Scientist: The target is arsenate reductase, or possibly one domain of it: MIVYGIPNCNTVKKAMTWLTDNGFKPEFHNFKKSGITAAKLHEWCAVFGWEKVLNKKGTTWRTLSPEQQAAVVDEESAVQLLLETTSAIKRPIVEVDDKAVLISFDEAQYQSVLK

The starting binder is a nanobody, numbered sequentially along its chain: QVQLVESGGGLVQAGGSLRLSCAASGRTSSLKIMGWFRQAQGKEREFVATIAWTRGKIYYTNSVKGRFTISRDDATNTVYLQMNSLKPEDTAIYYCAATTFYYRGEYLEPDEMDYWGQGTQVTVSS

Structure prediction before any mutation:
């Protein structure tokens, strides 16, 4: 089990704590340390949709220029932005056996999917 | 919660050796990785060495490989840093640190640590 995100994010910490408390042994992938590949981002967009993987509700998106925002219109343009700006990736992403199964944190959704 | 207490710092001449100790106490069963960071005057805190509690996997920053050795004592929850062939650029405050999660990669970032010691000064004179 791999959890992707940034450390010291409240949502990421809640997810990691819940997983540990429920007997899972997650390994954490830190975007700021290791980045992310285009291939992985495309896998996540195939599972969740690129509009869900791109966090348009956060400060990172809102600080982009109108031109930068307008350039993001599909999966390919979203992936190019996220490669340059990993802080705009919706987090955490939870993978089990190299397959994305959860995005963000919702305790009921985690219980439904993992138990 | 976990407390980390460092000891063993001091003043040493270049080429000398020091051994740092870090004793962990409290809820130590949750710890996954322990190690050492350092902060030189006017610089950011940087990774030095870590040891994973499970499987004992060890990582070093490149500038200390072959000179520093990290080890642990499971009975006492203590981690050691044997520092040999010390250089003036090794002068820093050395911090013990620990985390309750496993992280991917060969090094850890300061923001990945859950607990910090108070630090111990190591000064290497020319």
């Amino acid at each position: 089990m791999i959890v992707y995100g940034i450390p010291n994010c409240n949502t990421v910490k809640k997810a990691m704590t819940w997983l540990t408390d429920n007997g899972f042994k997650p390994e954490f992938h830190n975007f700021k340390k290791s980045g992310i590949t285009a291939a992985k981002l495309h896998e996540w967009c195939a599972v969740f949709g690129w509009e869900k993987v791109l966090n348009k509700k956060g400060t990172t998106w809102r600080t982009l220029s109108p031109e930068q925002q307008a350039a993001v219109v599909d999966e390919e343009s979203a992936v190019q932005l996220l490669l340059e700006t990993t802080s705009a990736i919706k987090r955490p992403i939870v993978e089990v056996d190299d397959k994305a199964v959860l995005i963000s944190f919702d305790e009921a959704q985690y219980q439904s999917v993992l138990k | 919660q976990v407390q980390l207490v460092e000891s063993g710092g001091g003043l040493v001449q270049a080429g000398g050796s020091l051994r740092l100790s870090c004793a962990a106490s409290g809820r130590t069963s949750s710890l996954k990785i322990m190690g050492w960071f350092r902060q030189a005057q006017g610089k950011e805190r940087e990774f030095v060495a870590t040891i994973a509690w499970t499987r004992g996997k060890i990582y070093y920053t490149n500038s200390v490989k072959g000179r520093f050795t990290i080890s642990r004592d499971d009975a006492t929850n203590t981690v050691y840093l044997q520092m040999n062939s010390l250089k003036p650029e090794d002068t820093a405050i050395y911090y013990c640190a620990a985390t309750t999660f496993y992280y991917r990669g060969e090094y850890l970032e300061p923001d990945e640590m859950d607990y910090w010691g108070q630090g111990t000064q190591v000064t290497v004179s020319s």

How does it sit?

Colleague: It rests on its CDR3 loop. Binder Tyr102 and Arg104 form backbone hydrogen bonds with Phe28 on a target strand, while Phe101 touches helical Met16. Binder Asp111 and Glu112 form salt bridges with target Lys32 and Lys33, respectively. All structures and outcomes here come from computation, not measurement.

Scientist: The first trial combines p.Tyr102Lys, p.Arg104His and p.Glu112Met. Besides those bonds, Arg104 packs against target Ile2 and Glu27 through His29, and Glu112 hydrogen-bonds to target Asn30. How would this fare against the start?

Colleague: Likely worse, with no reliable pose. Losing arginine's reach and glutamate's charge could both matter, but the three changes cannot be separated.

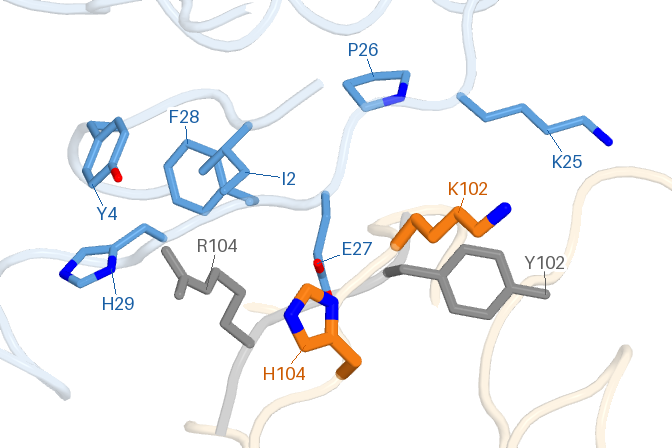
Changes p.Arg104His and p.Tyr102Lys overlaid on the earlier pose near target Glu27 and Phe28, with old side chains gray, new ones orange and target residues blue. Dashes in these pictures mark polar contacts in a single prediction; some don't hold up in repeat predictions, and the text doesn't count them.

Scientist: Take p.Trp53Leu, p.Phe101Trp and p.Tyr107Ile. Trp53 in CDR2 has no steady contact, Phe101 touches target Met16, and Tyr107 packs on target Lys33 and bonds to it through the backbone. Do they hurt binding?

Colleague: No, they are predicted to help, and this becomes the parent sequence, our running best. Trp101 reaches target Pro7, Val12, Lys13, Met16 and Phe28. Ile107 keeps just the backbone bond, and Leu53 makes no steady contact. The larger ring plausibly covers more nonpolar surface, though this trial does not isolate it.

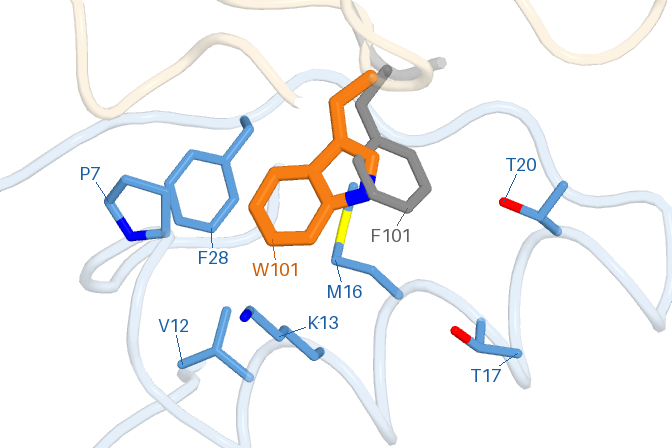
Change p.Phe101Trp beside target Pro7, Val12, Lys13, Met16 and Phe28.

Scientist: Consider p.Ala52Val, p.Ile107His and p.Glu109Gly. Ala52 in CDR2 has no stable contact, while Ile107 bonds to target Lys33 and Glu109 packs against it. Do they raise, lower or preserve binding?

Colleague: They lower it in the prediction. His107 keeps the bond and Val52 stays clear, but Gly109 only grazes Lys33. Binder Arg104 and Glu112 each lose a contact with that lysine too, so weaker support around it may be responsible.

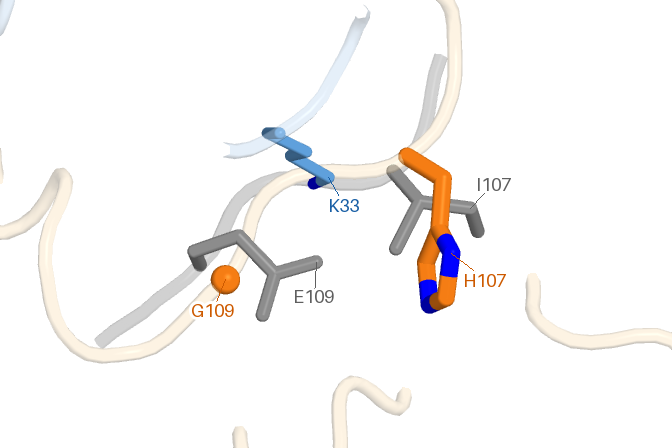
Changes p.Ile107His and p.Glu109Gly near target Lys33.

Scientist: How would p.Trp101Phe, p.Ile107Tyr and p.Glu109Gly fare? Trp101 covers the target patch around Met16, and the other two meet target Lys33.

Colleague: Likely far worse than the parent sequence, and no dependable pose emerges. Shrinking the ring while removing side chain 109 may loosen two parts of the interface together.

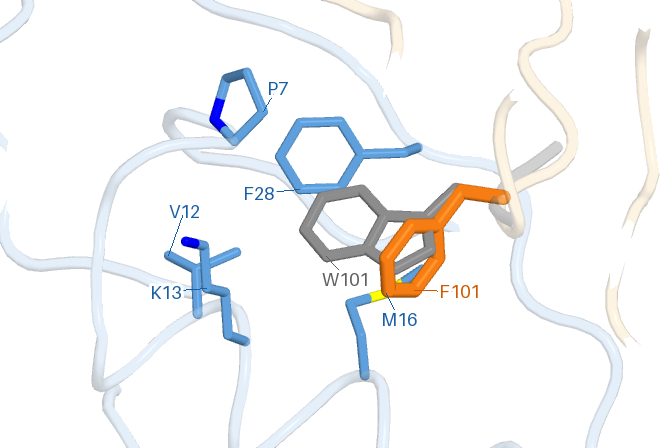
Change p.Trp101Phe overlaid on the earlier pose beside target Pro7, Val12, Lys13, Met16 and Phe28.

Scientist: Now pair p.Trp101Phe, at that same patch, with p.Glu112Leu. Glu112 bonds to target Asn30 and Lys33. Does binding suffer?

Colleague: Yes, predicted binding suffers greatly, and the pose is again uncertain. Leucine can make neither of glutamate's polar bonds, but the smaller ring could also account for the loss.

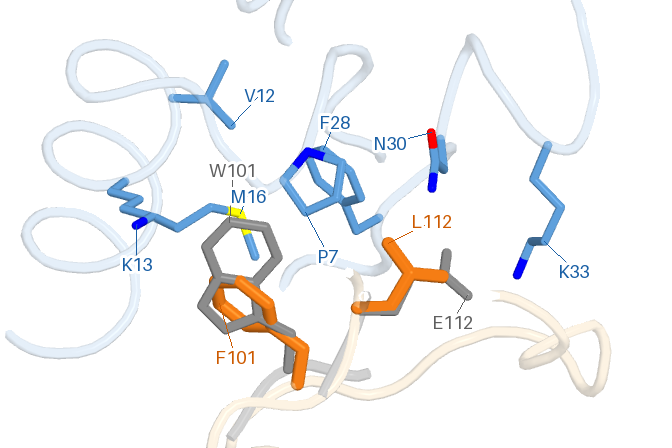
Changes p.Trp101Phe and p.Glu112Leu overlaid on the earlier pose near target Met16, Phe28, Asn30 and Lys33.

Scientist: Consider p.Glu109Leu alone. Glu109 lies against target Lys33. Which way does binding move?

Colleague: It is predicted to rise, and the parent sequence takes the change. Leu109 packs on the same lysine. The glutamate had no salt bridge there, so a nonpolar side chain may better suit lysine's hydrocarbon stem.

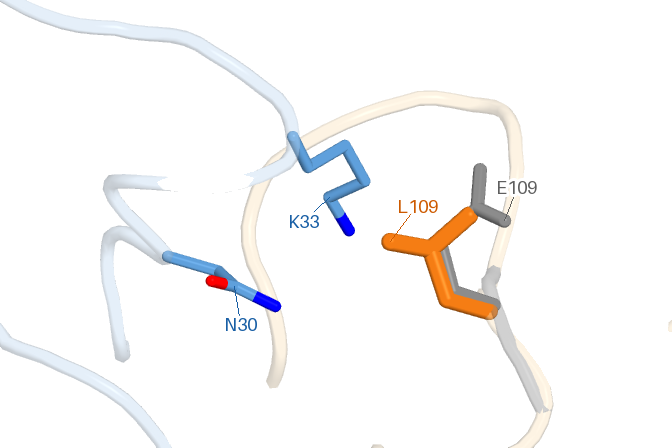
Change p.Glu109Leu near target Asn30 and Lys33.

Scientist: The binder's own Lys32, in CDR1, has no steady target contact. How would p.Lys32Ala fare?

Colleague: Likely better, so it is carried forward. Ala32 makes no steady contact either, and binder Glu112 stops packing on target Asn30. The contacts do not explain this gain.

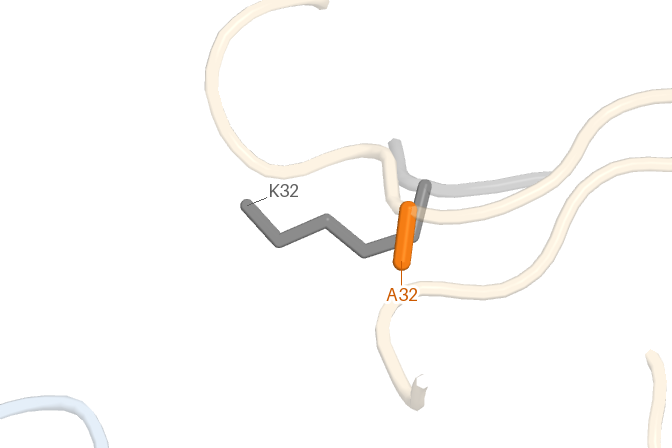
Change p.Lys32Ala in the binder, with no target residue near enough to draw.

Scientist: Next come p.Tyr102Glu and p.Arg104Phe. Both old residues bond to the backbone of target Phe28. Arg104 also packs on target Ile2, Glu27 and Phe28, and now forms a salt bridge with Glu27. Do these hurt?

Colleague: Yes, modelled binding drops sharply. The backbone bonds survive, but Phe104 packs only on Glu27, without the salt bridge. Removing a positive charge and adding a negative one near that glutamate may be costly, though neither change is isolated.

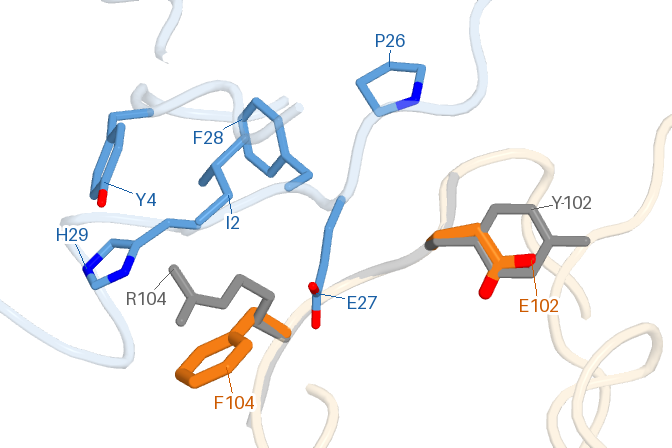
Changes p.Arg104Phe and p.Tyr102Glu near target Ile2, Glu27, Phe28 and His29.

Scientist: Consider p.Gly105Asp. Gly105 just brushes target Lys33. Does it raise, lower or preserve binding?

Colleague: It lowers predicted binding. Asp105 gains packing and a salt bridge with Lys33, plus a hydrogen bond to target Ser34. However, binder Arg104 loses its backbone bond to Lys33, and binder Asp111 its bridge to target Lys32. Glycine may permit a loop shape that a side chain disturbs.

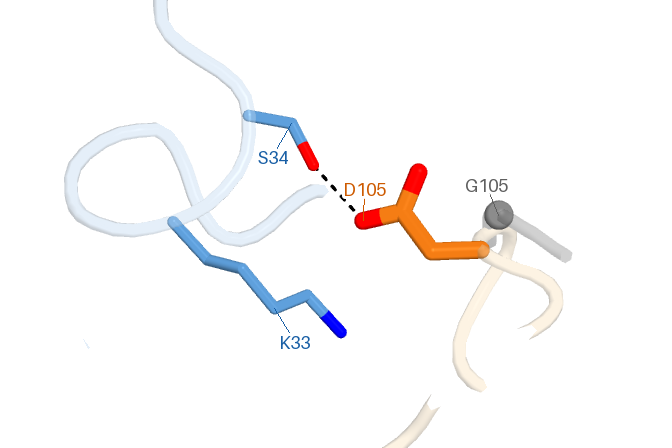
Change p.Gly105Asp beside target Lys33 and Ser34.

Scientist: In the current parent sequence, Ile107 both packs on target Lys33 and bonds to it through the backbone. How would p.Ile107Thr compare?

Colleague: Likely on par, so isoleucine stays. Thr107 loses the packing but retains the bond, suggesting that the backbone matters more here than the side chain.

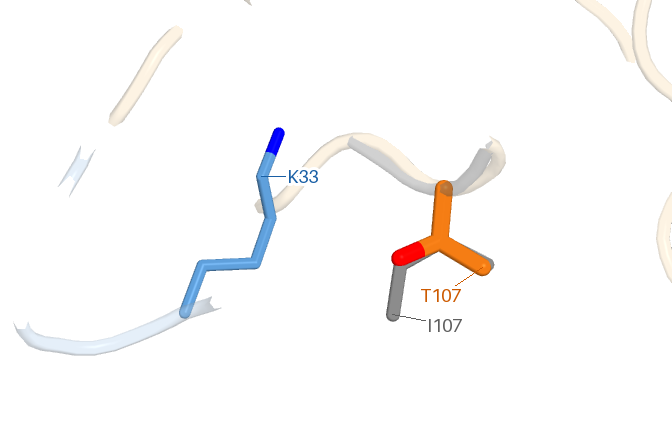
Change p.Ile107Thr near target Lys33.

Scientist: What about p.Gly105Asp with p.Met113Leu? Gly105 grazes target Lys33, and Met113 in CDR3 has no lasting contact. Is there a cost?

Colleague: Yes, binding is expected to suffer. Asp105 again engages target Lys33 and Ser34, while Leu113 stays clear. Binder Arg104 again loses its bond to Lys33, and binder Tyr103 slips off target Pro7. The aspartate is probably enough to explain it.

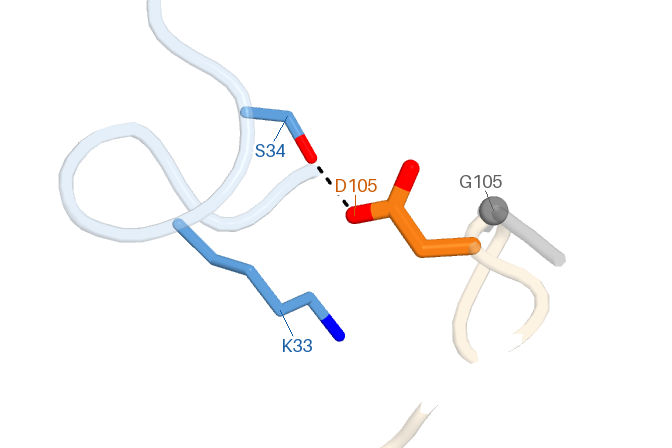
Change p.Gly105Asp, from the paired trial, beside target Lys33 and Ser34.

Scientist: Consider p.Trp101Ile. Trp101 spans target Pro7, Val12, Lys13, Met16 and Phe28. What happens to binding?

Colleague: It falls steeply in the prediction. Ile101 reaches only Met16 and Phe28. Being hydrophobic is apparently not enough without the breadth to cover the patch.

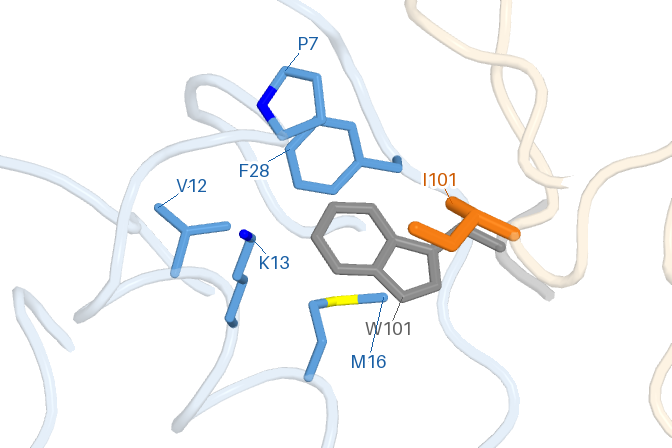
Change p.Trp101Ile beside target Pro7, Val12, Lys13, Met16 and Phe28.

Scientist: Arg55 in CDR2 has no consistent target contact. How would p.Arg55Gly fare?

Colleague: Likely level with the parent sequence, which keeps its arginine. Gly55 has no steady contact either, so this side chain seems to contribute little.

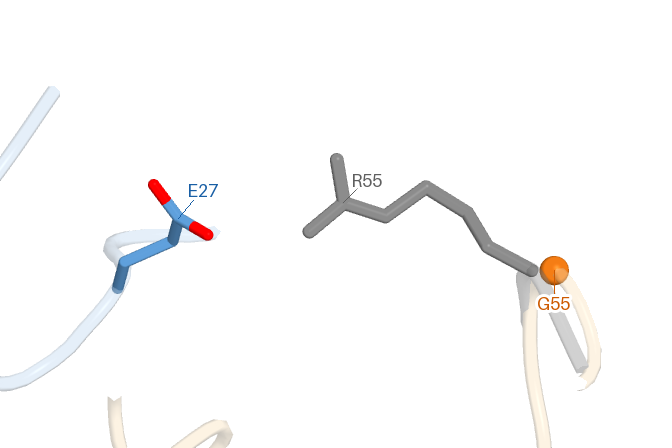
Change p.Arg55Gly with target Glu27 nearby.

Scientist: Take p.Ala52Val with p.Thr54Asp. Neither CDR2 residue steadily touches the target. Do they hurt binding?

Colleague: No, they are predicted to help, and both join the parent sequence. Asp54 forms a salt bridge with Lys25 in a target loop, while Val52 remains out of contact. That charge pair beyond CDR3 is the likelier cause, though valine could contribute indirectly.

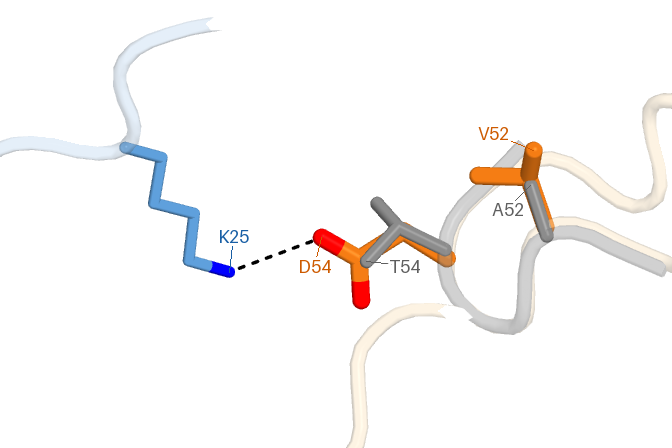
Changes p.Thr54Asp and p.Ala52Val near target Lys25.

Scientist: Consider p.Gly105Glu, where glycine still only skims target Lys33. Does binding rise, fall or hold?

Colleague: The prediction has it falling. Glu105 packs on target Lys33 and Ser34, with a salt bridge to the first and a hydrogen bond to the second. Binder Arg104 picks up target His29 but loses its backbone bond to Lys33. As with aspartate, the new contacts seem not to repay the disturbance.

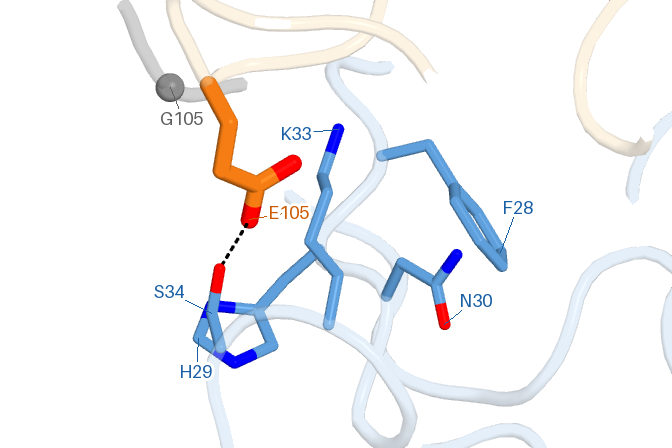
Change p.Gly105Glu near target His29, Lys33 and Ser34.

Scientist: How would p.Ile107His fare by itself? Ile107 has its backbone bond to target Lys33.

Colleague: Likely about the same, so it is not adopted. His107 keeps the bond and adds packing on Lys33. This tolerance suggests that the earlier loss with histidine owed more to Gly109.

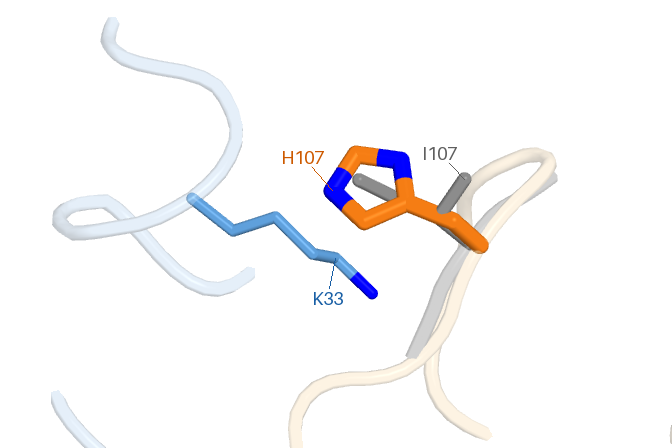
Change p.Ile107His near target Lys33.

Scientist: And p.Trp101Phe alone, with Trp101 still spanning the target patch from Pro7 to Phe28? Does that hurt?

Colleague: Yes, predicted binding suffers badly. Phe101 touches only target Met16, although binder Glu112 regains target Pro7. This isolates the ring, supporting tryptophan's breadth as a source of the earlier gain.

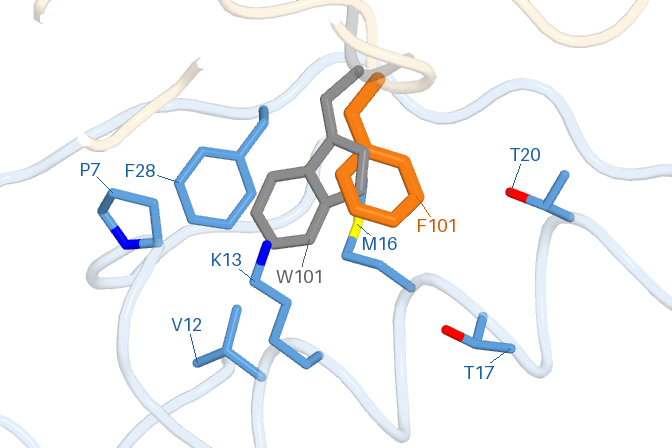
Change p.Trp101Phe beside target Pro7, Val12, Lys13, Met16 and Phe28.

Scientist: Which design is best overall?

Colleague: The one carrying p.Lys32Ala, p.Ala52Val, p.Trp53Leu, p.Thr54Asp, p.Phe101Trp, p.Tyr107Ile and p.Glu109Leu. It is predicted to bind far better than the start, with a confidently modelled interface: QVQLVESGGGLVQAGGSLRLSCAASGRTSSLAIMGWFRQAQGKEREFVATIVLDRGKIYYTNSVKGRFTISRDDATNTVYLQMNSLKPEDTAIYYCAATTWYYRGEILLPDEMDYWGQGTQVTVSS

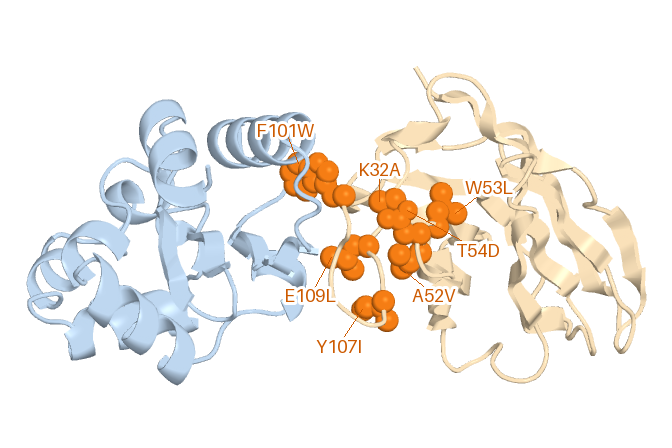
The final complex, with the target pale blue, the binder pale orange and side chains that differ from the start as orange spheres.

Scientist: So what does this target want from a binder?

Colleague: The predictions favor tryptophan at binder position 101, covering the target's helix face and neighboring Pro7 and Phe28. They favor backbone pairing from binder 102 and 104 to target Phe28, probably with arginine at 104 to meet Glu27. Around target Lys33, they favor nonpolar leucine at binder 109 and probably glutamate at 112, while 107 tolerates several side chains that keep its backbone bond. Aspartate at binder 54 appears useful opposite target Lys25, and alanine at binder 32 helps for unclear reasons. They disfavor smaller side chains at 101 and acidic replacements for Gly105, even though those acids add a salt bridge.